The surface this binder covers is a largely helical face of an anti-sigma factor antagonist from Cyanophyceae, where leucine, isoleucine and valine side chains lie among polar ones. The binder is an 81-residue miniprotein that meets this face with two helices. All structures and binding changes here come from a computer model, and none is measured.

Target sequence: MITYRKGNSVLIQPKGHLDLEGGMTLKHKLTEVICDRHDLCIVDLTEVEFIDSAGLTALIYGLNLALENGCRLTLHNPHPSVKLVFEITQLDQVFEIVESTQLEQDFSAMPELIFTAVPLVSAA

Starting binder: NLRRRLRRRRRRIIRGFLKAMIAAIGSAVERAIKNGASSEEIKAVVAAEIEEAEEALYNLIKVIDRIEEEEEEEERRRRRR

Co-folded model of the target and the binder:
């Protein structure tokens, strides 16, 4: 699971299956990031092929924790099968789901503080 | 009117979530049967899925409550204008 940090924003990239094991890993990462007072937590679902009840539990737990801590939680780029799960559960009315084509690149180009509008690009 | 819309949405979300959890339990049982699970192992799978669903539902209700509270707060601000 890849994690990128930039200022008070974090990008998390789980892979494969958000099942019992993958969901537990994501839950622990979300807890760590959200409790560390980030303003924005982005979960990139591009590489997530499957989600079950354990994965949904992890995401819902993370959203509740984010709301309690003033952190914005967004889900990006769910595969059609995962997107269908959100539609069937009506969780698409609960989560902020975003479609983005250059998420990793856009995150890297984003100012370190969305809050200060200062771009921090490591490549010069 | 806002409260009625919020109650209908809440019911819709919880119903959709419960349908998905029931389907997930069915899928977990089916996989366990295909993998040669004993009756006792199948019971354990169901119990674990129910525990997961209960935790998820508890947190989902808390999230819905907070979202509804924020929407009611916004409506009160609009009515002052």
């Amino acid at each position: 699971m890849i994690t990128y940090r930039k200022g008070n924003s974090v990008l998390i990239q789980p892979k494969g299956h958000l099942d019992l094991e993958g969901g537990m890993t994501l839950k622990h990462k979300l807890t760590e990031v959200i409790c560390d007072r980030h303003d924005l937590c982005i979960v990139d679902l591009t590489e997530v092929e499957f989600i079950d009840s354990a994965g949904l539990t992890a995401l819902i737990y993370g959203l509740n924790l984010a709301l309690e801590n003033g952190c914005r939680l967004t889900l990006h780029n769910p595969h059609p099968s995962v997107k269908l799960v959100f539609e069937i559960t009506q969780l698409d009315q609960v989560f902020e789901i975003v479609e983005s084509t250059q998420l990793e690149q856009d995150f890297s180009a984003m100012p370190e503080l969305i809050f200060t509008a200062v771009p921090l690009v490591s490549a010069a | 009117n806002l409260r009625r819309r919020l109650r209908r949405r809440r019911r819709r979300i919880i119903r959709g979530f419960l349908k998905a959890m029931i389907a997930a339990i069915g899928s977990a049982v089916e996989r366990a049967i295909k993998n040669g699970a004993s009756s006792e192992e199948i019971k354990a799978v169901v119990a674990a899925e129910i525990e997961e669903a209960e935790e998820a539902l508890y947190n989902l209700i808390k999230v819905i409550d907070r979202i509804e509270e924020e929407e009611e707060e916004e409506e009160r601000r609009r009515r002052r204008r």

At the outset, the binder's first helix sets I13 against target Q90 and V94, F17 against target I60, and M21 against target S53. Its second helix runs along the target from S53 to L67 and also reaches K27, E68, L91 and V94.

Each step makes one or two replacements in the template, meaning the best design so far, and is compared with it. Replacements always refer to binder positions.

## Step 1: A20F

Is the A20F variant predicted to bind the target less well than the template?

Result: No, far better binding is predicted. In the first helix, A20 only grazes target T89, whereas phenylalanine reaches target S53, L56, V85 and T89. The ring probably fills a partly hydrophobic hollow that a methyl group leaves empty. Binder E52 also gains hydrogen bonds to target S53 and the backbone of A54. A20F enters the template.

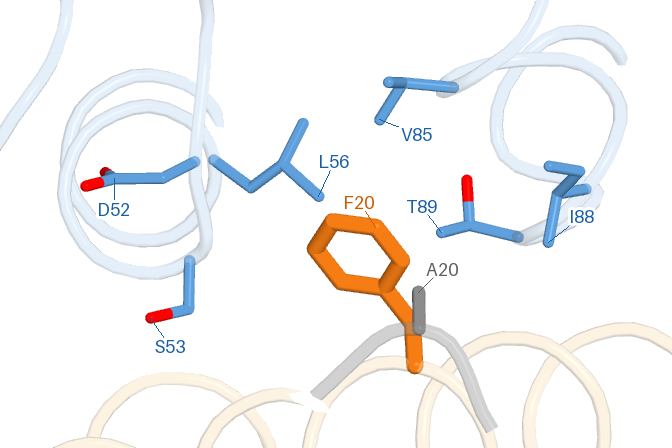
A20F, with the old side chain in gray, the new one in orange, and target residues including S53, L56, V85 and T89 in blue. Throughout, dashed lines are the polar contacts of just the one model drawn; the discussion ignores those that don't recur across predictions.

## Step 2: E52K+A56M

Does E52K+A56M make the modelled association less stable?

Result: Yes, it is predicted to be much less stable. Lysine gives up the glutamate's hydrogen bonds and touches only target A54. Methionine extends the alanine's contact with target T57 to L56 and I60, but binder F17 loses target I60. Crowding in the second helix could be responsible, as could the charge reversal. The template stays.

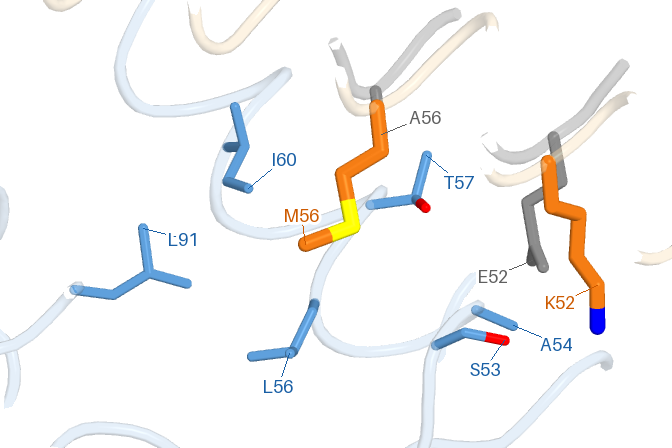
E52K+A56M near target S53, A54, L56, T57 and I60.

## Step 3: M21W+L60I

Is M21W+L60I predicted to improve on the template?

Result: No, it is a large step backward. Tryptophan touches only target S53, just as methionine does. The new isoleucine keeps target L91 and adds target I60, while binder F17 loses that same residue and binder E52 loses S53. Extra bulk or altered branching may unsettle the packing, and the pair is dropped.

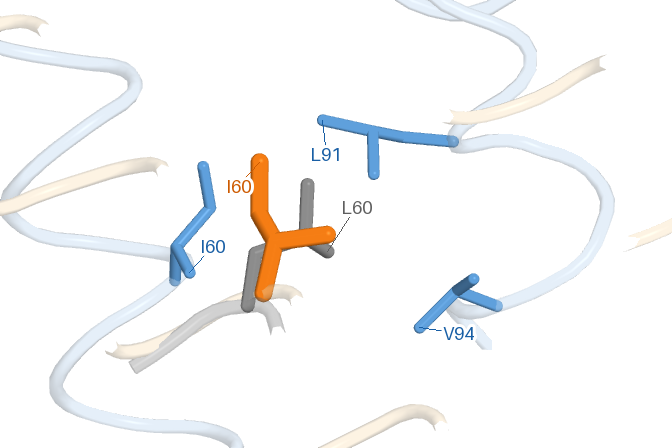
L60I beside target I60, L91 and V94.

## Step 4: F20M

How does F20M rate as a change to predicted binding?

Result: Very harmful, most likely. Methionine still meets target S53, L56 and T89 but no longer reaches V85, and binder E52 lets go of S53. Hydrophobic character alone seems insufficient here: a broad, rigid ring likely fills the hollow better than a flexible chain. F20 stays.

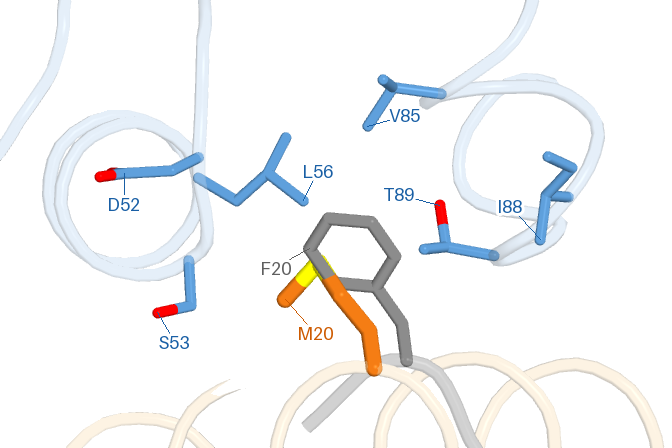
F20M among target S53, L56, V85 and T89.

## Step 5: M21Q

Following M21Q, how does the binder compare with the template?

Result: It is expected to bind worse. Methionine rests against target S53, while glutamine hardly brushes it, and binder E52 loses its hydrogen bond there. Although serine is polar, the long nonpolar side chain appears to cover this spot better than an amide of similar length. M21 is kept.

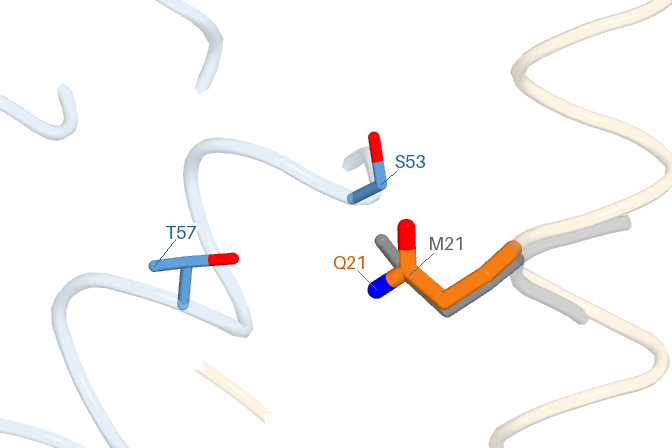
M21Q next to target S53 and T57.

## Step 6: I67M+E71R

Is weaker binding predicted for I67M+E71R?

Result: No, comparable binding is expected. Far along the second helix, methionine turns a glancing contact with target V94 into a fuller one. Neither glutamate nor arginine at 71 holds a steady contact. These positions seem too peripheral for the changes to matter much, and the template is unchanged.

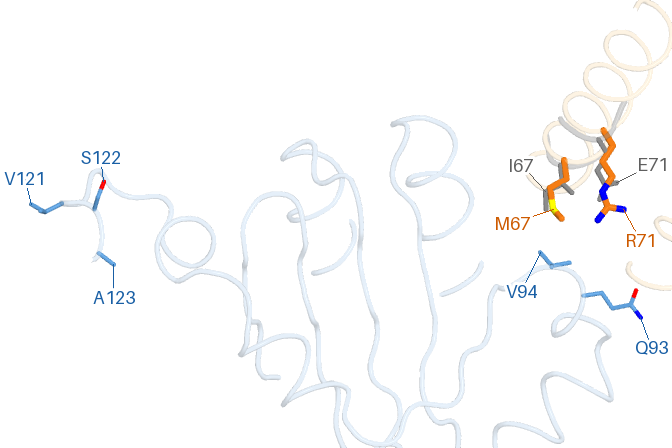
I67M+E71R with target Q93, V94 and V121 to A123.

## Step 7: F17H+M21L

Does F17H+M21L destabilize the complex?

Result: Yes, greatly, in the model. Histidine loses the phenylalanine's contact with target I60, showing only a backbone hydrogen bond to target T89. The shorter leucine scarcely reaches target S53. Both replacements thin the first helix's nonpolar packing, a plausible cause, though their shares are unknown. Neither is kept.

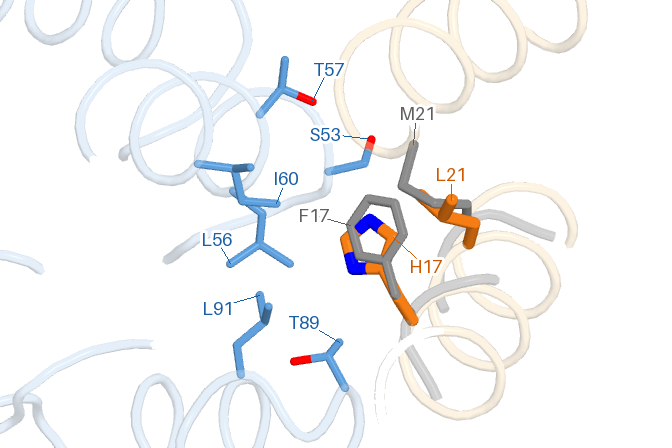
F17H+M21L near target S53, I60 and T89.

## Step 8: L60M+I67E

Is L60M+I67E predicted to be an improvement?

Result: No, it falls far behind. Methionine contacts target L91 as leucine does, and glutamate skims target V94 as isoleucine does, so the direct contacts explain little. A charge beside a valine may be costly, and binder E52 also loses its hydrogen bonds. The template stands.

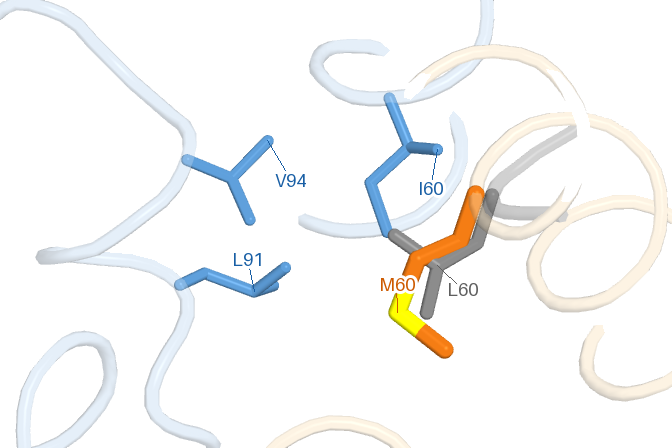
L60M beside target I60, L91 and V94.

## Step 9: G16A+K62Q

How should G16A+K62Q be rated for binding?

Result: Beneficial, most likely, on the computed evidence. G16 makes only faint contact with target I88 and T89, while alanine settles against T89 and Q90. Binder F17 also gains target L91. Glutamine at 62 keeps target N64 but forfeits the lysine's salt bridge to E68. Alanine may both fill a small gap and steady the first helix, but the credit belongs to the pair, which joins the template.

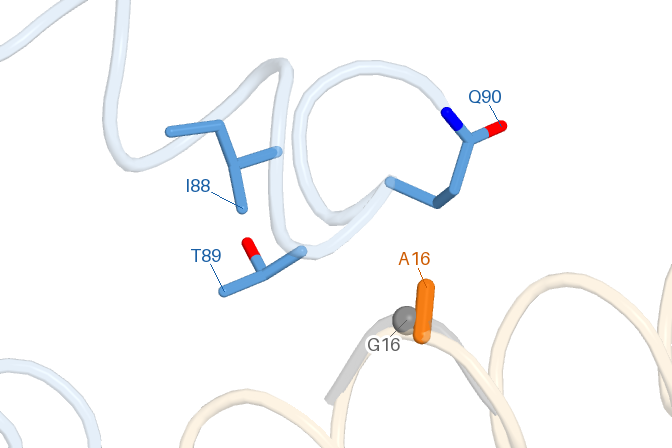
G16A against target I88, T89 and Q90.

## Step 10: F17Q+N59H

After F17Q+N59H, how does binding compare with the template's?

Result: It is predicted to be far worse. Histidine preserves the asparagine's contacts with target I60, Y61 and N64, hydrogen bond included. Glutamine, however, only brushes target I60 and L91, where phenylalanine sits snugly, and binder L60 loses L91. A polar group in this hydrophobic patch is the likelier culprit. Both replacements are discarded.

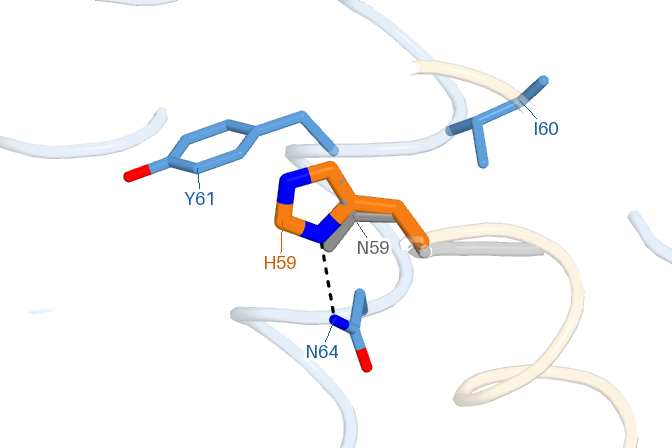
N59H with target I60, Y61 and N64.

## Step 11: F17M+F20Q

Is the F17M+F20Q variant expected to bind less well than the template?

Result: Yes, much weaker binding is predicted. Methionine at 17 keeps target L91 and adds T89 but loses I60. Glutamine at 20 retains only target T89, abandoning S53, L56 and V85. Removing both rings probably hollows out the nonpolar core of the interface, in line with step 4. Both phenylalanines stay.

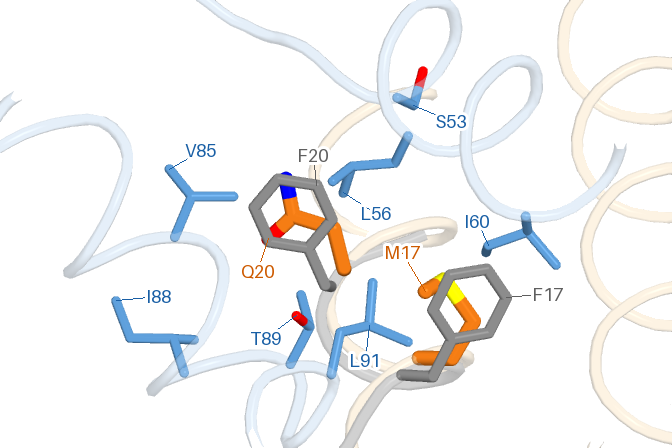
F17M+F20Q among target L56, I60, V85, T89 and L91.

## Step 12: E52I+A56G

Does E52I+A56G make the modelled association less stable?

Result: No, it is computed to become more stable. Isoleucine covers target S53 and A54 without the glutamate's hydrogen bonds to them, and a backbone hydrogen bond links it to target T57. Binder E49 takes over bonding to S53. Glycine touches T57 more lightly than alanine does. Perhaps removing the methyl lets the helix settle while isoleucine avoids burying a charge, though neither effect is isolated. Both enter the template.

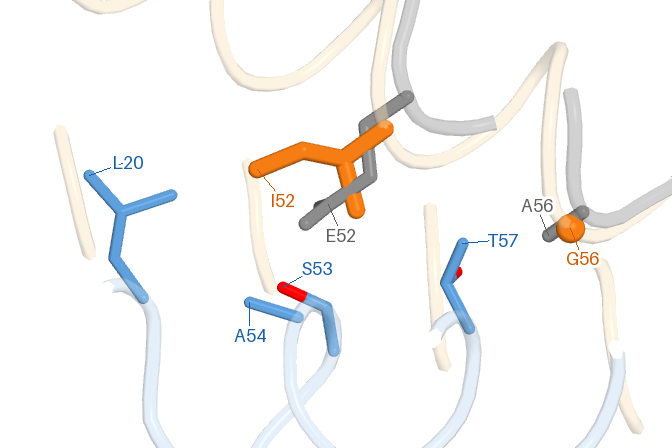
E52I+A56G near target L20, S53, A54 and T57.

## Step 13: M21T+V63F

Is M21T+V63F predicted to be an advance on the template?

Result: No, it is a major setback. The short threonine all but loses the methionine's contact with target S53. Phenylalanine keeps the valine's partners, target L63, N64 and L67, and adds V94, but binder N59 loses target I60, Y61 and its original hydrogen bond to N64. The ring may wedge the second helix away, although shortening residue 21 could also explain the loss. The pair is dropped.

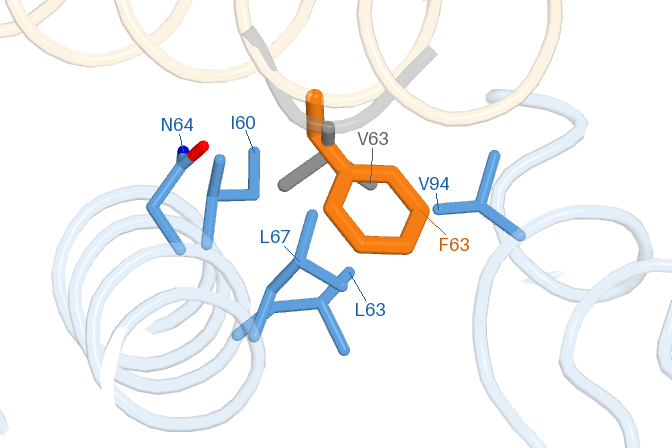
V63F among target L63, N64, L67 and V94.

## Step 14: N59L+R66K

How does N59L+R66K rate as a modification?

Result: Neutral, most likely, in the prediction. Leucine keeps target Y61 and N64 but loses I60 and the asparagine's hydrogen bond. Lysine retains the arginine's contact with target L67, and adds a hydrogen bond to N64 and a salt bridge to E68. Gains and losses may cancel, and the template remains.

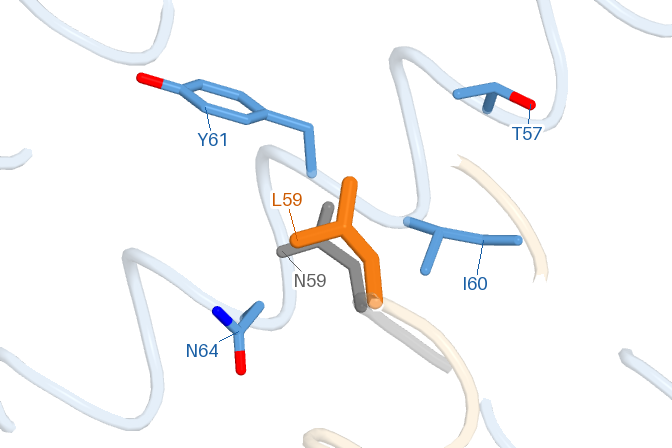
N59L beside target I60, Y61 and N64.

## Step 15: E74A

Following E74A, how does the binder compare?

Result: It is expected to bind comparably. Neither glutamate nor alanine makes a lasting contact from this far end of the second helix, which presumably explains the indifference. E74 stays.

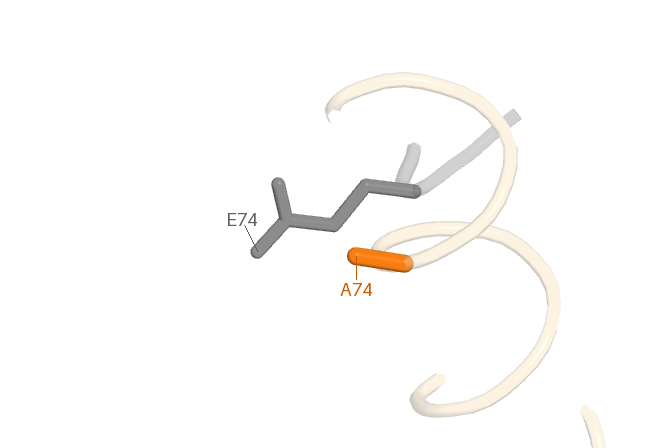
E74A, with no target residue close enough to be drawn.

## Step 16: I13W+E49S

Is I13W+E49S expected to weaken binding?

Result: No, similar binding is predicted. Tryptophan keeps the isoleucine's contacts with target Q90 and V94 and adds Q93, with a hydrogen bond. Serine drops the glutamate's bond to target S53, and binder L60 loses target L91 and V94. The larger ring seems to fit without a net gain for the pair, which is not adopted.

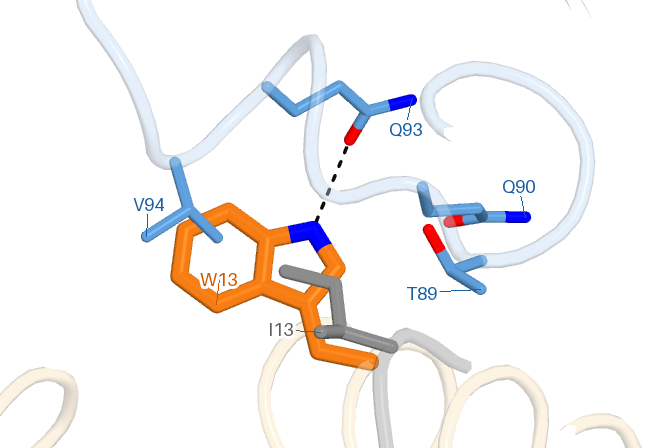
I13W near target Q90, Q93 and V94.

## Step 17: F17W+G56A

Does F17W+G56A make the modelled complex less stable?

Result: Yes, lower stability is predicted. Tryptophan adds target L56 and T89 to the phenylalanine's I60 and L91. Alanine presses on target T57 again, and the hydrogen bonds from binder I52 to T57 and binder E49 to S53 disappear. This suggests that space is tight, though either enlargement could be responsible. F17 and G56 remain.

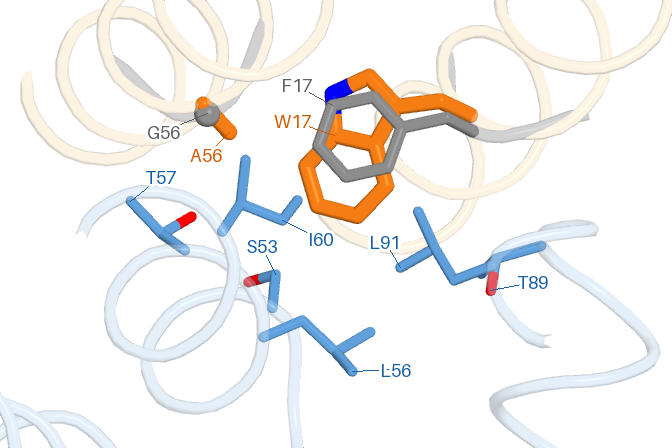
F17W+G56A among target L56, T57, I60, T89 and L91.

## Step 18: E49S+E55V

Is E49S+E55V predicted to improve on the template?

Result: No, the two are roughly equal. Serine again loses the hydrogen bond to target S53. Valine keeps the glutamate's contact with target T57 but cannot form its salt bridge to K27. Both polar links appear dispensable, perhaps because water competes for them. The template is retained.

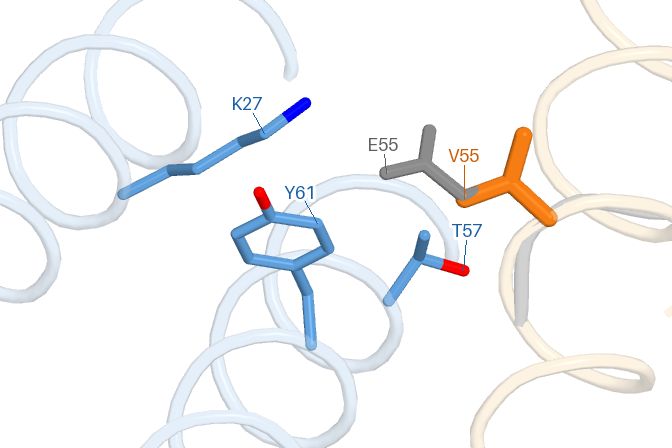
E55V with target K27, T57 and Y61.

## What this target wants

The best design is the template from step 12, carrying G16A+A20F+E52I+A56G+K62Q. Its modelled interface is a confident one, and it is predicted to bind far better than the starting design.

Final binder: NLRRRLRRRRRRIIRAFLKFMIAAIGSAVERAIKNGASSEEIKAVVAAEIEIAEEGLYNLIQVIDRIEEEEEEEERRRRRR

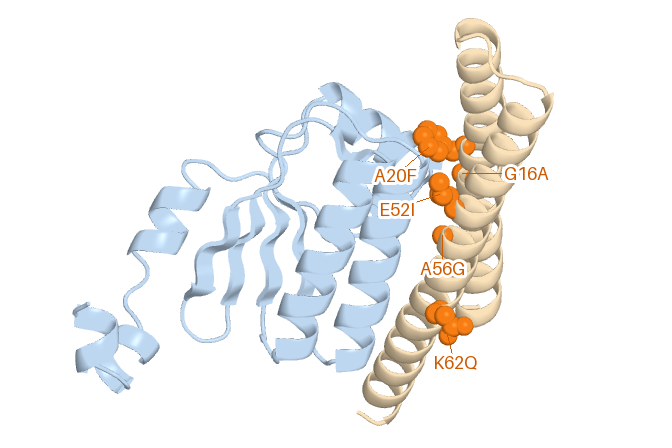
The final complex, with the target in pale blue, the binder in pale orange, and side chains that differ from the start as orange spheres.

The predictions favor a nonpolar core built on the first helix. The clearest preference is phenylalanine at binder position 20, against target L56, V85 and T89, where alanine and methionine both do far worse. Beside it, they favor F17 on target I60 and L91, and M21 over target S53. Every variant that changes either one loses ground, although only M21Q is tested alone.

Close to the target, the predictions favor small residues: alanine at binder 16, together with Q62, and glycine at 56, together with a nonpolar I52. Binder L60 and V63 complete the hydrophobic packing along the second helix, and the paired replacements that include them all fare much worse. There appears to be more freedom at binder 13, 49, 55, 59, 66, 71 and 74, and methionine is tolerated at 67.

The patterns to avoid are polar side chains in the core and, more tentatively, extra bulk at binder 56 or 63 and a charge at 67. Overall, the predictions favor a close nonpolar fit over added hydrogen bonds and salt bridges at the edges.